The site on the conjugal transfer protein TrbH poses a mixed chemical problem. Its strands expose aromatic and aliphatic side chains among serines and threonines, with arginines nearby and backbone groups open to pairing. A binder has to cover the nonpolar patches while replacing the hydrogen bonds that polar groups lose as water leaves.

Target sequence: MKTIIMGLLLLLSGCASYQPDEYGNYNDVILTPSESRVIASDVARFLRKTDSAKRIVNINHDNSAFATTLISTLRQMGIGVSVNNPDTYLNMHYRLTALNPTQFYMTASFNDGRHFSRIWAISNNQLIPLPSRTAFGGTYE

Starting minibinder: ESRRERIYAEHDKIFMKYAEKIFKVMLSDSEEDKKKYKKYLQQEKDDFFKFAEKYGVEGEFEVLN

The predicted pose of the binder on its target:
Amino acid sequence: MKTIIMGLLLLLSGCASYQPDEYGNYNDVILTPSESRVIASDVARFLRKTDSAKRIVNINHDNSAFATTLISTLRQMGIGVSVNNPDTYLNMHYRLTALNPTQFYMTASFNDGRHFSRIWAISNNQLIPLPSRTAFGGTYE
Amino acid sequence: ESRRERIYAEHDKIFMKYAEKIFKVMLSDSEEDKKKYKKYLQQEKDDFFKFAEKYGVEGEFEVLN
Repeated sequence: MKTIIMGLLLLLSGCASYQPDEYGNYNDVILTPSESRVIASDVARFLRKTDSAKRIVNINHDNSAFATTLISTLRQMGIGVSVNNPDTYLNMHYRLTALNPTQFYMTASFNDGRHFSRIWAISNNQLIPLPSRTAFGGTYE
Repeated sequence: ESRRERIYAEHDKIFMKYAEKIFKVMLSDSEEDKKKYKKYLQQEKDDFFKFAEKYGVEGEFEVLN
């Protein structure tokens, strides 16, 4: 039973599990409203750090509980958010991908080429983030 | 576009490679596991920046609480 999770993750990565919905997003994880706010707050902190708060972020979405929580949390934290609008804004697509029953991968991709990601674990009804967060791509000009 | 997808996939492999190792030791009080925790984070950081250099992308690596 050792290293099974890494092998399983490689198999999932090879199976075109990245089929987005019609809005360009993916969510394979059931989160409570409180958990969704934690994830959304992490996204908001990343956006504020990169000075992207000066730009309106557009999120096309399916009106899911996660999507509406994400949008409201971003707005509460001072991020301008438009919804289901044309390509004149910075477009963000999110992906929540289950890695196993207790761990999931969160990514955000932007139409300027930026990508950031973090892995989270669910333990005792609490989200525990992997302490590392990576970002790459895009411009920081 | 397929280049960008390959870059994302390669990054994800690095991140996933260390995730289970880090989760196993990050909450331990053992001095051995505390040393492993710091080692795994450093190895992840090193591999991330090797990836960034290989693909010519500008990267940022943060350790958050």

The binder has 65 residues, so higher residue numbers always belong to the target, and lower ones are the binder's unless marked otherwise. Its first helix lies across target Tyr105, Ile119 and Leu130, its second meets the stretch from Pro131 to Phe136, and a short strand pairs with the backbone of Arg133 and Ala135. All structures and binding outcomes here come from a model, and none is measured. The starting design is the first lead, and each candidate is built on and compared with the current lead.

## Candidate 1: position 64

Leu64→Glu is predicted to be harmless but no improvement, so the lead stands. This loop residue trades packing against target Arg118 and Arg133 for salt bridges to them, keeping its backbone hydrogen bond with Pro131. The carboxylate also approaches target Asp42, which may offset the attraction.

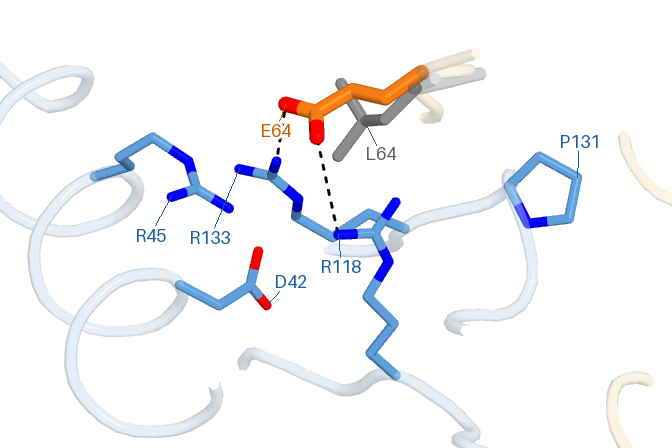
Leu64→Glu, with the old side chain gray, the new one orange, and target residues including Asp42, Arg118 and Arg133 blue. These views use one predicted model apiece and draw its polar contacts as dashes; the description keeps to bonds found in a majority of the models.

## Candidate 2: positions 15, 23 and 48

The calculation disfavors Phe15→Ala, Phe23→Tyr and Phe48→Lys together. Alanine hardly reaches the patch around target Tyr105 and Ile119 that Phe15 covers, and Lys48 only grazes Thr134. Tyr23 finds a hydrogen bond to the Ile122 backbone, and the binder shifts. Lost nonpolar coverage from both helices is a plausible cause.

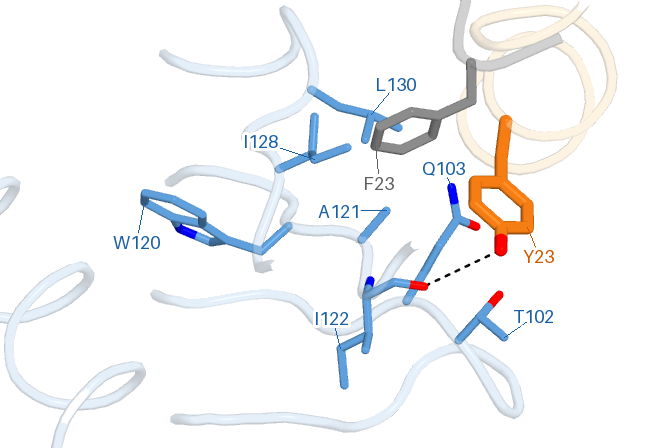
Phe23→Tyr near target Gln103, Ala121 and Ile122.

## Candidate 3: positions 19 and 44

Ala19→Leu with Glu44→Val is predicted to be harmful. On the first helix, leucine reaches target Leu99, Gln103 and Ile119 in place of Leu130. On the second, valine cannot keep the hydrogen bond to Ser132, and the binder's His11 also loses its bond to Thr134. These polar losses may outweigh the added packing.

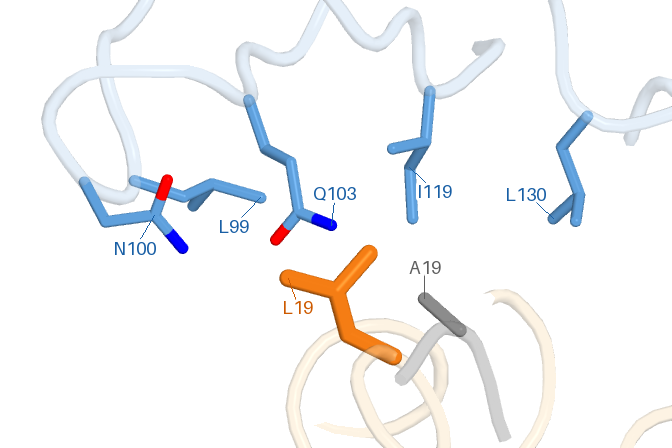
Ala19→Leu among target Leu99, Gln103, Ile119 and Leu130.

## Candidate 4: position 7

Ile7→Arg comes out neutral in the calculation and is not kept. Isoleucine, early in the first helix, only brushes target Phe136, and arginine finds no lasting partner, so little seems to be at stake.

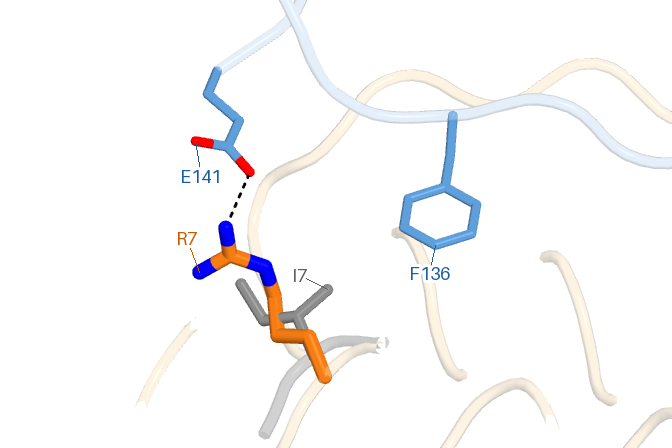
Ile7→Arg with target Phe136 and Glu141.

## Candidate 5: positions 12, 15 and 22

Combining Asp12→Phe, Phe15→Tyr and Ile22→Ala is disfavored by the calculation. The model cannot place this binder reliably, leaving no new contacts to interpret. In the current lead, these first-helix residues hydrogen-bond to target Tyr105, cover the patch around Ile119 and rest on Leu130 and Pro131, respectively. Any of the mutations could be responsible.

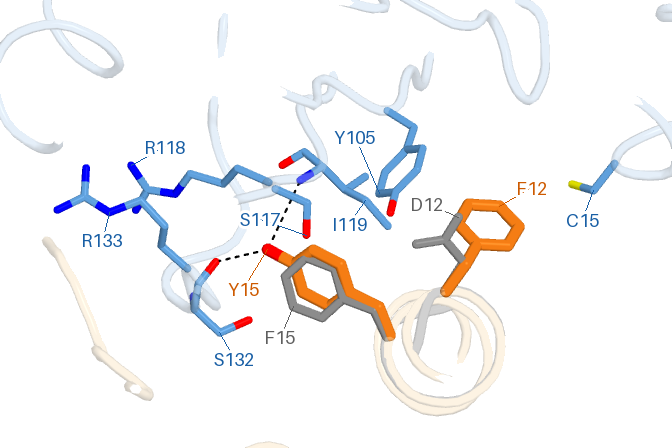
Phe15→Tyr and Asp12→Phe with target Tyr105, Ser117 and Ile119.

## Candidate 6: positions 57 and 64

The loop mutations Val57→Ile and Leu64→Asn are predicted to be harmless, without displacing the current lead. Isoleucine sits against target Phe136 as valine does. Asparagine replaces leucine's packing with a hydrogen bond to Arg118 and preserves the backbone bond to Pro131, apparently an even exchange.

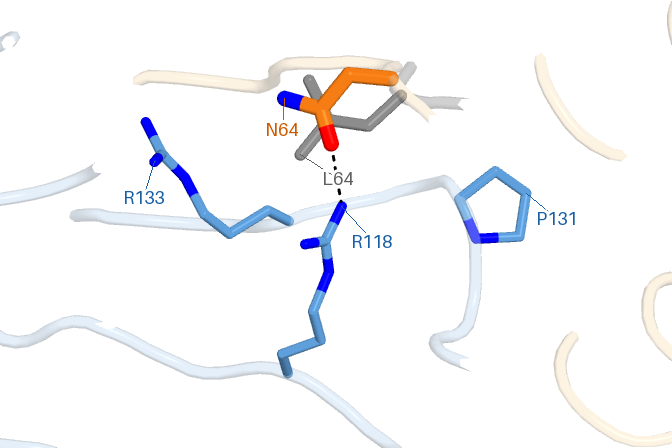
Leu64→Asn beside target Arg118, Pro131 and Arg133.

## Candidate 7: positions 8 and 60

Tyr8→Glu with Glu60→Lys is favored by the calculation, and this becomes the current lead. On the first helix, Glu8 gives up tyrosine's contacts with target Phe136 and the Gly113 backbone but hydrogen-bonds to His115. In the strand, Lys60 stays paired with Ala135 and adds packing against Tyr140, which suits its long methylene chain. Either mutation, or both, may supply the gain.

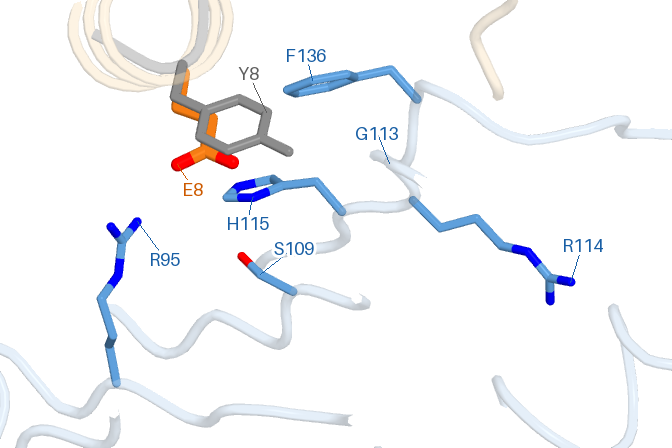
Tyr8→Glu near target Gly113, His115 and Phe136.

## Candidate 8: positions 12, 61 and 62

Together, Asp12→Glu, Phe61→Trp and Glu62→Lys are predicted to be harmful. Glu62 forms salt bridges from the strand to target Lys49 and Arg133, whereas lysine puts a positive charge beside them. Glu12 loses the hydrogen bond to Tyr105, while Trp61 keeps phenylalanine's partners. Repulsion and the lost bond are both reasonable suspects.

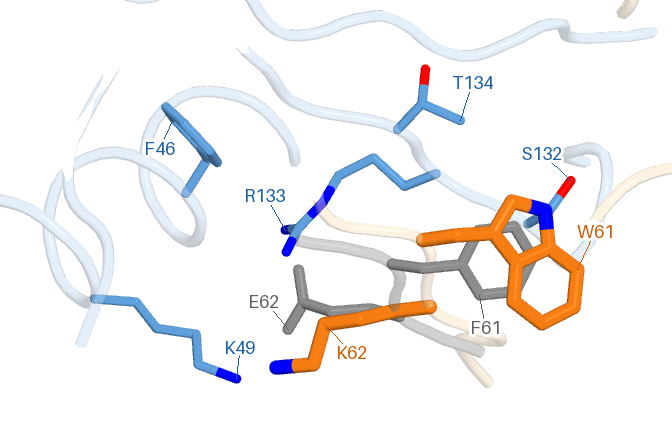
Glu62→Lys and Phe61→Trp with target Lys49, Ser132, Arg133 and Thr134.

## Candidate 9: position 61

Phe61→Tyr makes no appreciable difference to the prediction, and phenylalanine stays. Either ring lies against target Ser132 and Thr134, and the added hydroxyl gains no hydrogen bond across the interface.

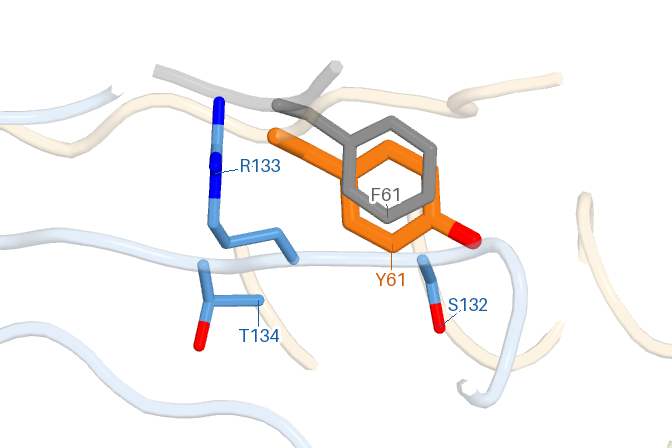
Phe61→Tyr beside target Ser132, Arg133 and Thr134.

## Candidate 10: position 15

Phe15→Met is predicted to be helpful and is carried forward. Methionine keeps only target Tyr105 and Thr134 from the ring's broad footprint, so its own contacts do not explain the gain. Elsewhere, binder Arg4 bonds to the Phe110 backbone, Met16 meets Tyr105 and the Ala19 backbone bonds to Gln103, while Glu8 and Phe23 lose contacts. A flexible side chain may let the helix settle differently.

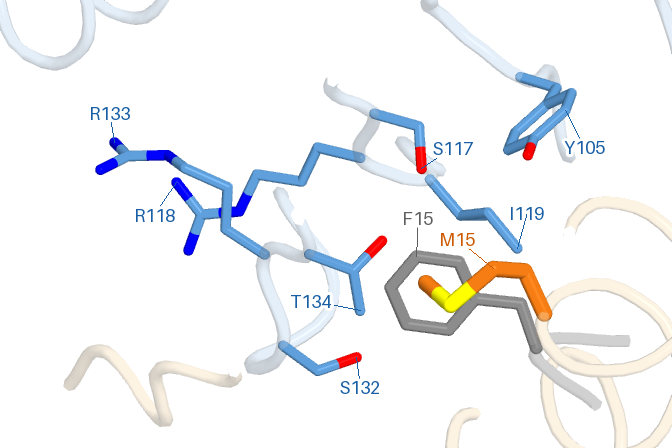
Phe15→Met among target Tyr105, Ile119 and Thr134.

## Candidate 11: positions 12 and 48

The calculation strongly disfavors Asp12→Glu with Phe48→Thr. In the current lead, Asp12 has a salt bridge to target Arg95 and a hydrogen bond to Tyr105. Glutamate has the same charge but makes neither, suggesting that reach matters. Thr48 still touches Thr134, though losing a large ring could also weaken the binder's own helix packing.

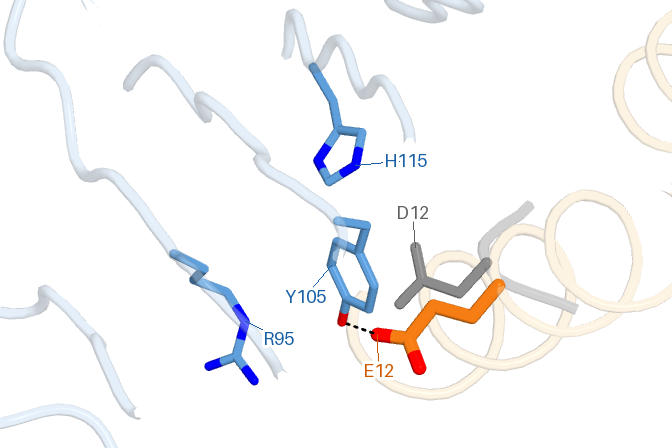
Asp12→Glu with target Arg95, Tyr105 and His115.

## Candidate 12: positions 11, 16 and 44

His11→Asn, Met16→Phe and Glu44→Gln are jointly predicted to be helpful, and all enter the current lead. Asn11 keeps histidine's hydrogen bonds to target Tyr105 and Thr134 and adds Ser117, so a compact amide seems to suit this cluster of hydroxyls. Phe16 retains the packing on Leu99 and Tyr105, and Gln44 the bond to Ser132. Binder Met15 now also reaches Arg118 and Ile119. No mutation can be credited alone.

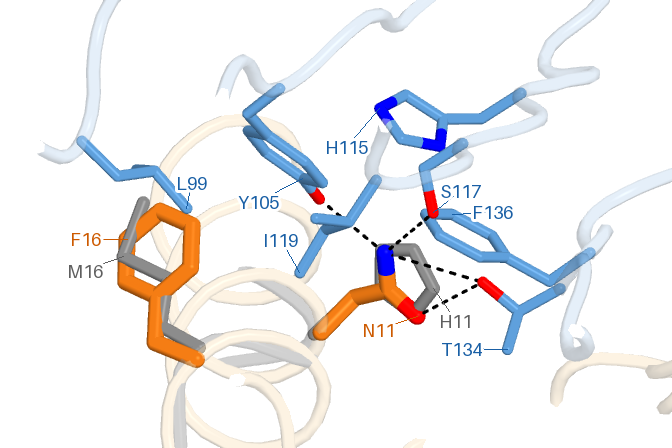
His11→Asn and Met16→Phe with target Leu99, Tyr105, Ser117 and Thr134.

## Candidate 13: positions 19, 48 and 58

The set Ala19→Tyr, Phe48→Leu and Glu58→Thr is predicted to be very harmful. Tyr19 gains packing around target Leu99 and Ile119, and Leu48 still meets Thr134. Thr58, however, loses the loop's hold on Gly137, Thr139 and Tyr140, including hydrogen bonds to their stretch of backbone. Binder Asp12 also loses its salt bridge to Arg95. These losses may dominate, although the other mutations could contribute.

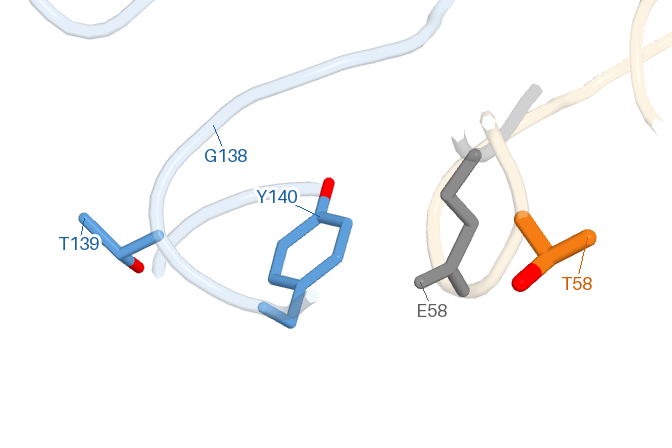
Glu58→Thr beside target Gly138, Thr139 and Tyr140.

## Candidate 14: positions 20 and 64

Glu20→Asp with Leu64→Asp is predicted to be harmless, leaving the current lead in place. Either acid at position 20 only skims target Gln103. Asp64 exchanges packing for a salt bridge to Arg118 while its backbone stays bonded to Pro131.

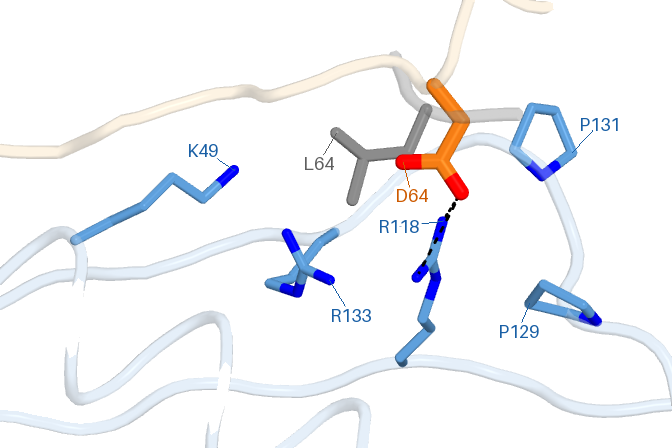
Leu64→Asp near target Arg118, Pro131 and Arg133.

## Candidate 15: positions 41, 58 and 60

Leu41→Ser, Glu58→Gln and Lys60→Phe are, as a group, heavily disfavored by the calculation. No dependable arrangement of the complex emerges. In the current lead, Leu41 rests on target Pro131, while Glu58 and Lys60 both engage Tyr140. Disturbing both regions may be too costly, but the cause is unresolved.

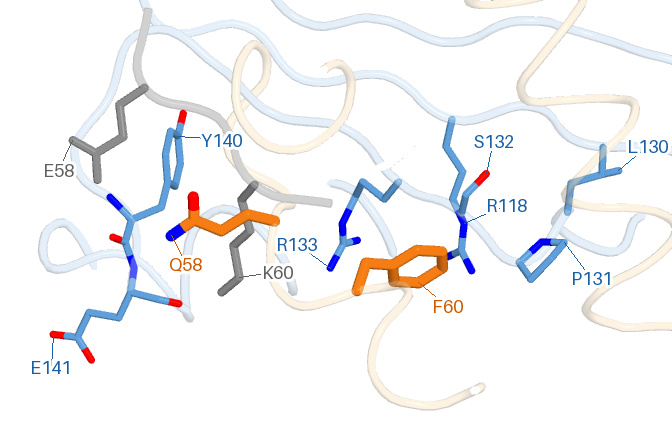
Glu58→Gln and Lys60→Phe, overlaid on the current lead's pose, with target Arg133, Tyr140 and Glu141.

## Candidate 16: position 64

With Leu64→Tyr the prediction is essentially unchanged, so leucine remains. Tyrosine preserves the packing on target Arg118 and Arg133 and the backbone bond to Pro131, adding hydrogen bonds to target Lys49 and Arg133. Competition from water may make those additions worth little.

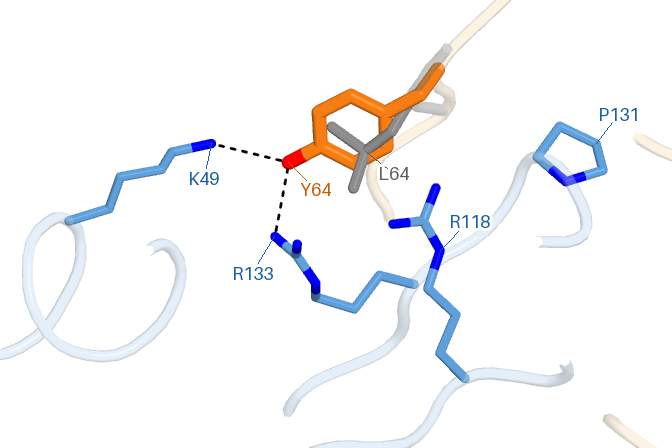
Leu64→Tyr with target Lys49, Arg118, Pro131 and Arg133.

## Candidate 17: position 41

Leu41→Phe is predicted to be very harmful. The ring keeps the second helix's contact with target Pro131 and reaches Ser132, but binder Ile22 and Tyr37 both lose the proline. The extra bulk probably crowds out neighbors that leucine leaves room for.

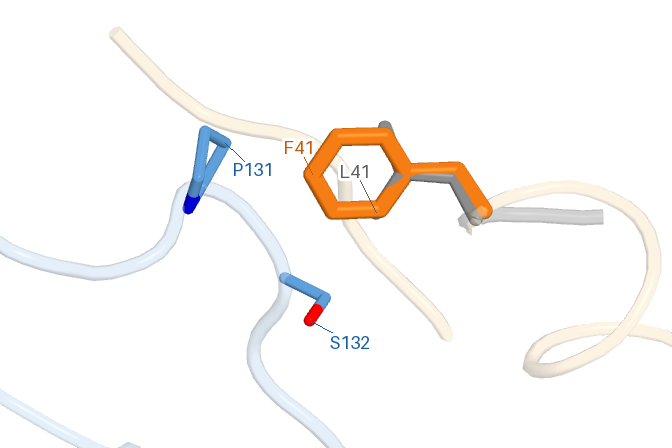
Leu41→Phe beside target Pro131 and Ser132.

## Candidate 18: position 44

Gln44→Leu is strongly disfavored by the calculation. Leucine cannot hydrogen-bond to target Ser132 and makes only glancing contact there. Binder Asn11 loses its bond to Thr134 and Ile22 leaves Pro131, although Ala19 and Phe23 gain packing. This isolated mutation suggests that position 44 needs a polar group, consistent with the earlier valine.

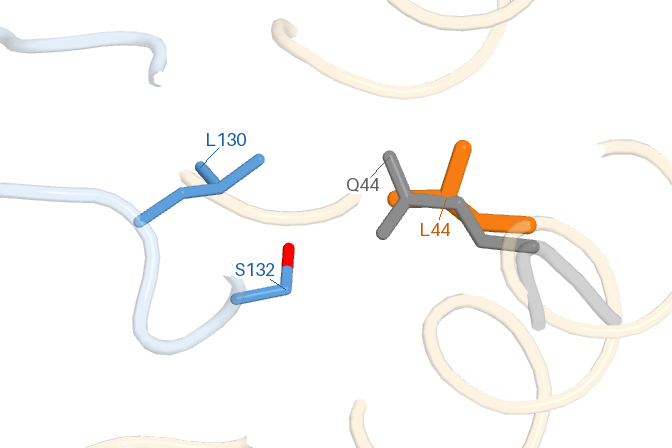
Gln44→Leu near target Leu130 and Ser132.

## The resulting design

The best design is candidate 12, which carries Tyr8→Glu, His11→Asn, Phe15→Met, Met16→Phe, Glu44→Gln and Glu60→Lys. The calculation strongly favors it over the start and models its interface with confidence.

Final sequence: ESRRERIEAENDKIMFKYAEKIFKVMLSDSEEDKKKYKKYLQQQKDDFFKFAEKYGVEGKFEVLN

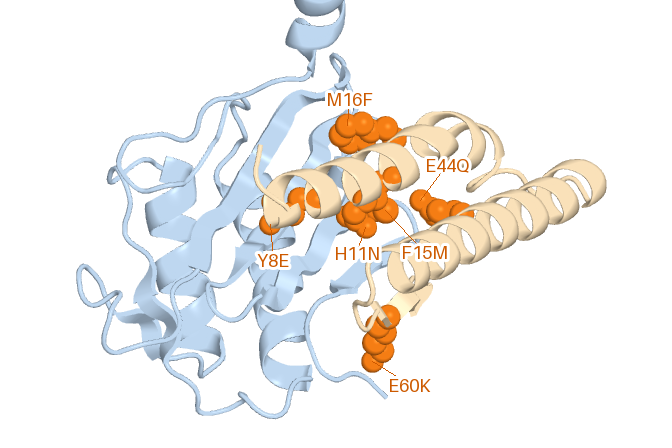
The whole final complex, with the target pale blue, the binder pale orange and side chains that differ from the start as orange spheres.

## What TrbH asks of a binder

Along the first helix, the predictions favor compact polar groups next to nonpolar packing. Asn11 meets the hydroxyls of target Tyr105, Ser117 and Thr134, Asp12 reaches Arg95 and Tyr105, and Met15 and Phe16 cover the adjoining surface. Flexible methionine at 15 is the only gain shown in isolation, whereas Glu8, Asn11, Phe16, Gln44 and Lys60 are supported in combination. Every candidate that replaces Asp12 or Phe48 is disfavored, though always with other mutations present.

On the second helix, the predictions favor leucine at 41, sharing target Pro131 with Ile22 and Tyr37, and a hydrogen-bonding side chain at 44 for Ser132. Aromatic bulk at 41 and an aliphatic residue at 44 are the clearest things to avoid.

In the strand and its loops, the favored designs keep backbone pairing with the target, Glu58 against Tyr140, and an acid at 62 facing target Lys49 and Arg133, where a positive charge looks risky. Positions 7, 20, 57 and 64 tolerate the substitutions tried, as does 61 with tyrosine, but none brings a predicted gain. Overall, the predictions favor preserving the polar contacts and the fit around Pro131 over simply adding bulk or new contacts at the rim.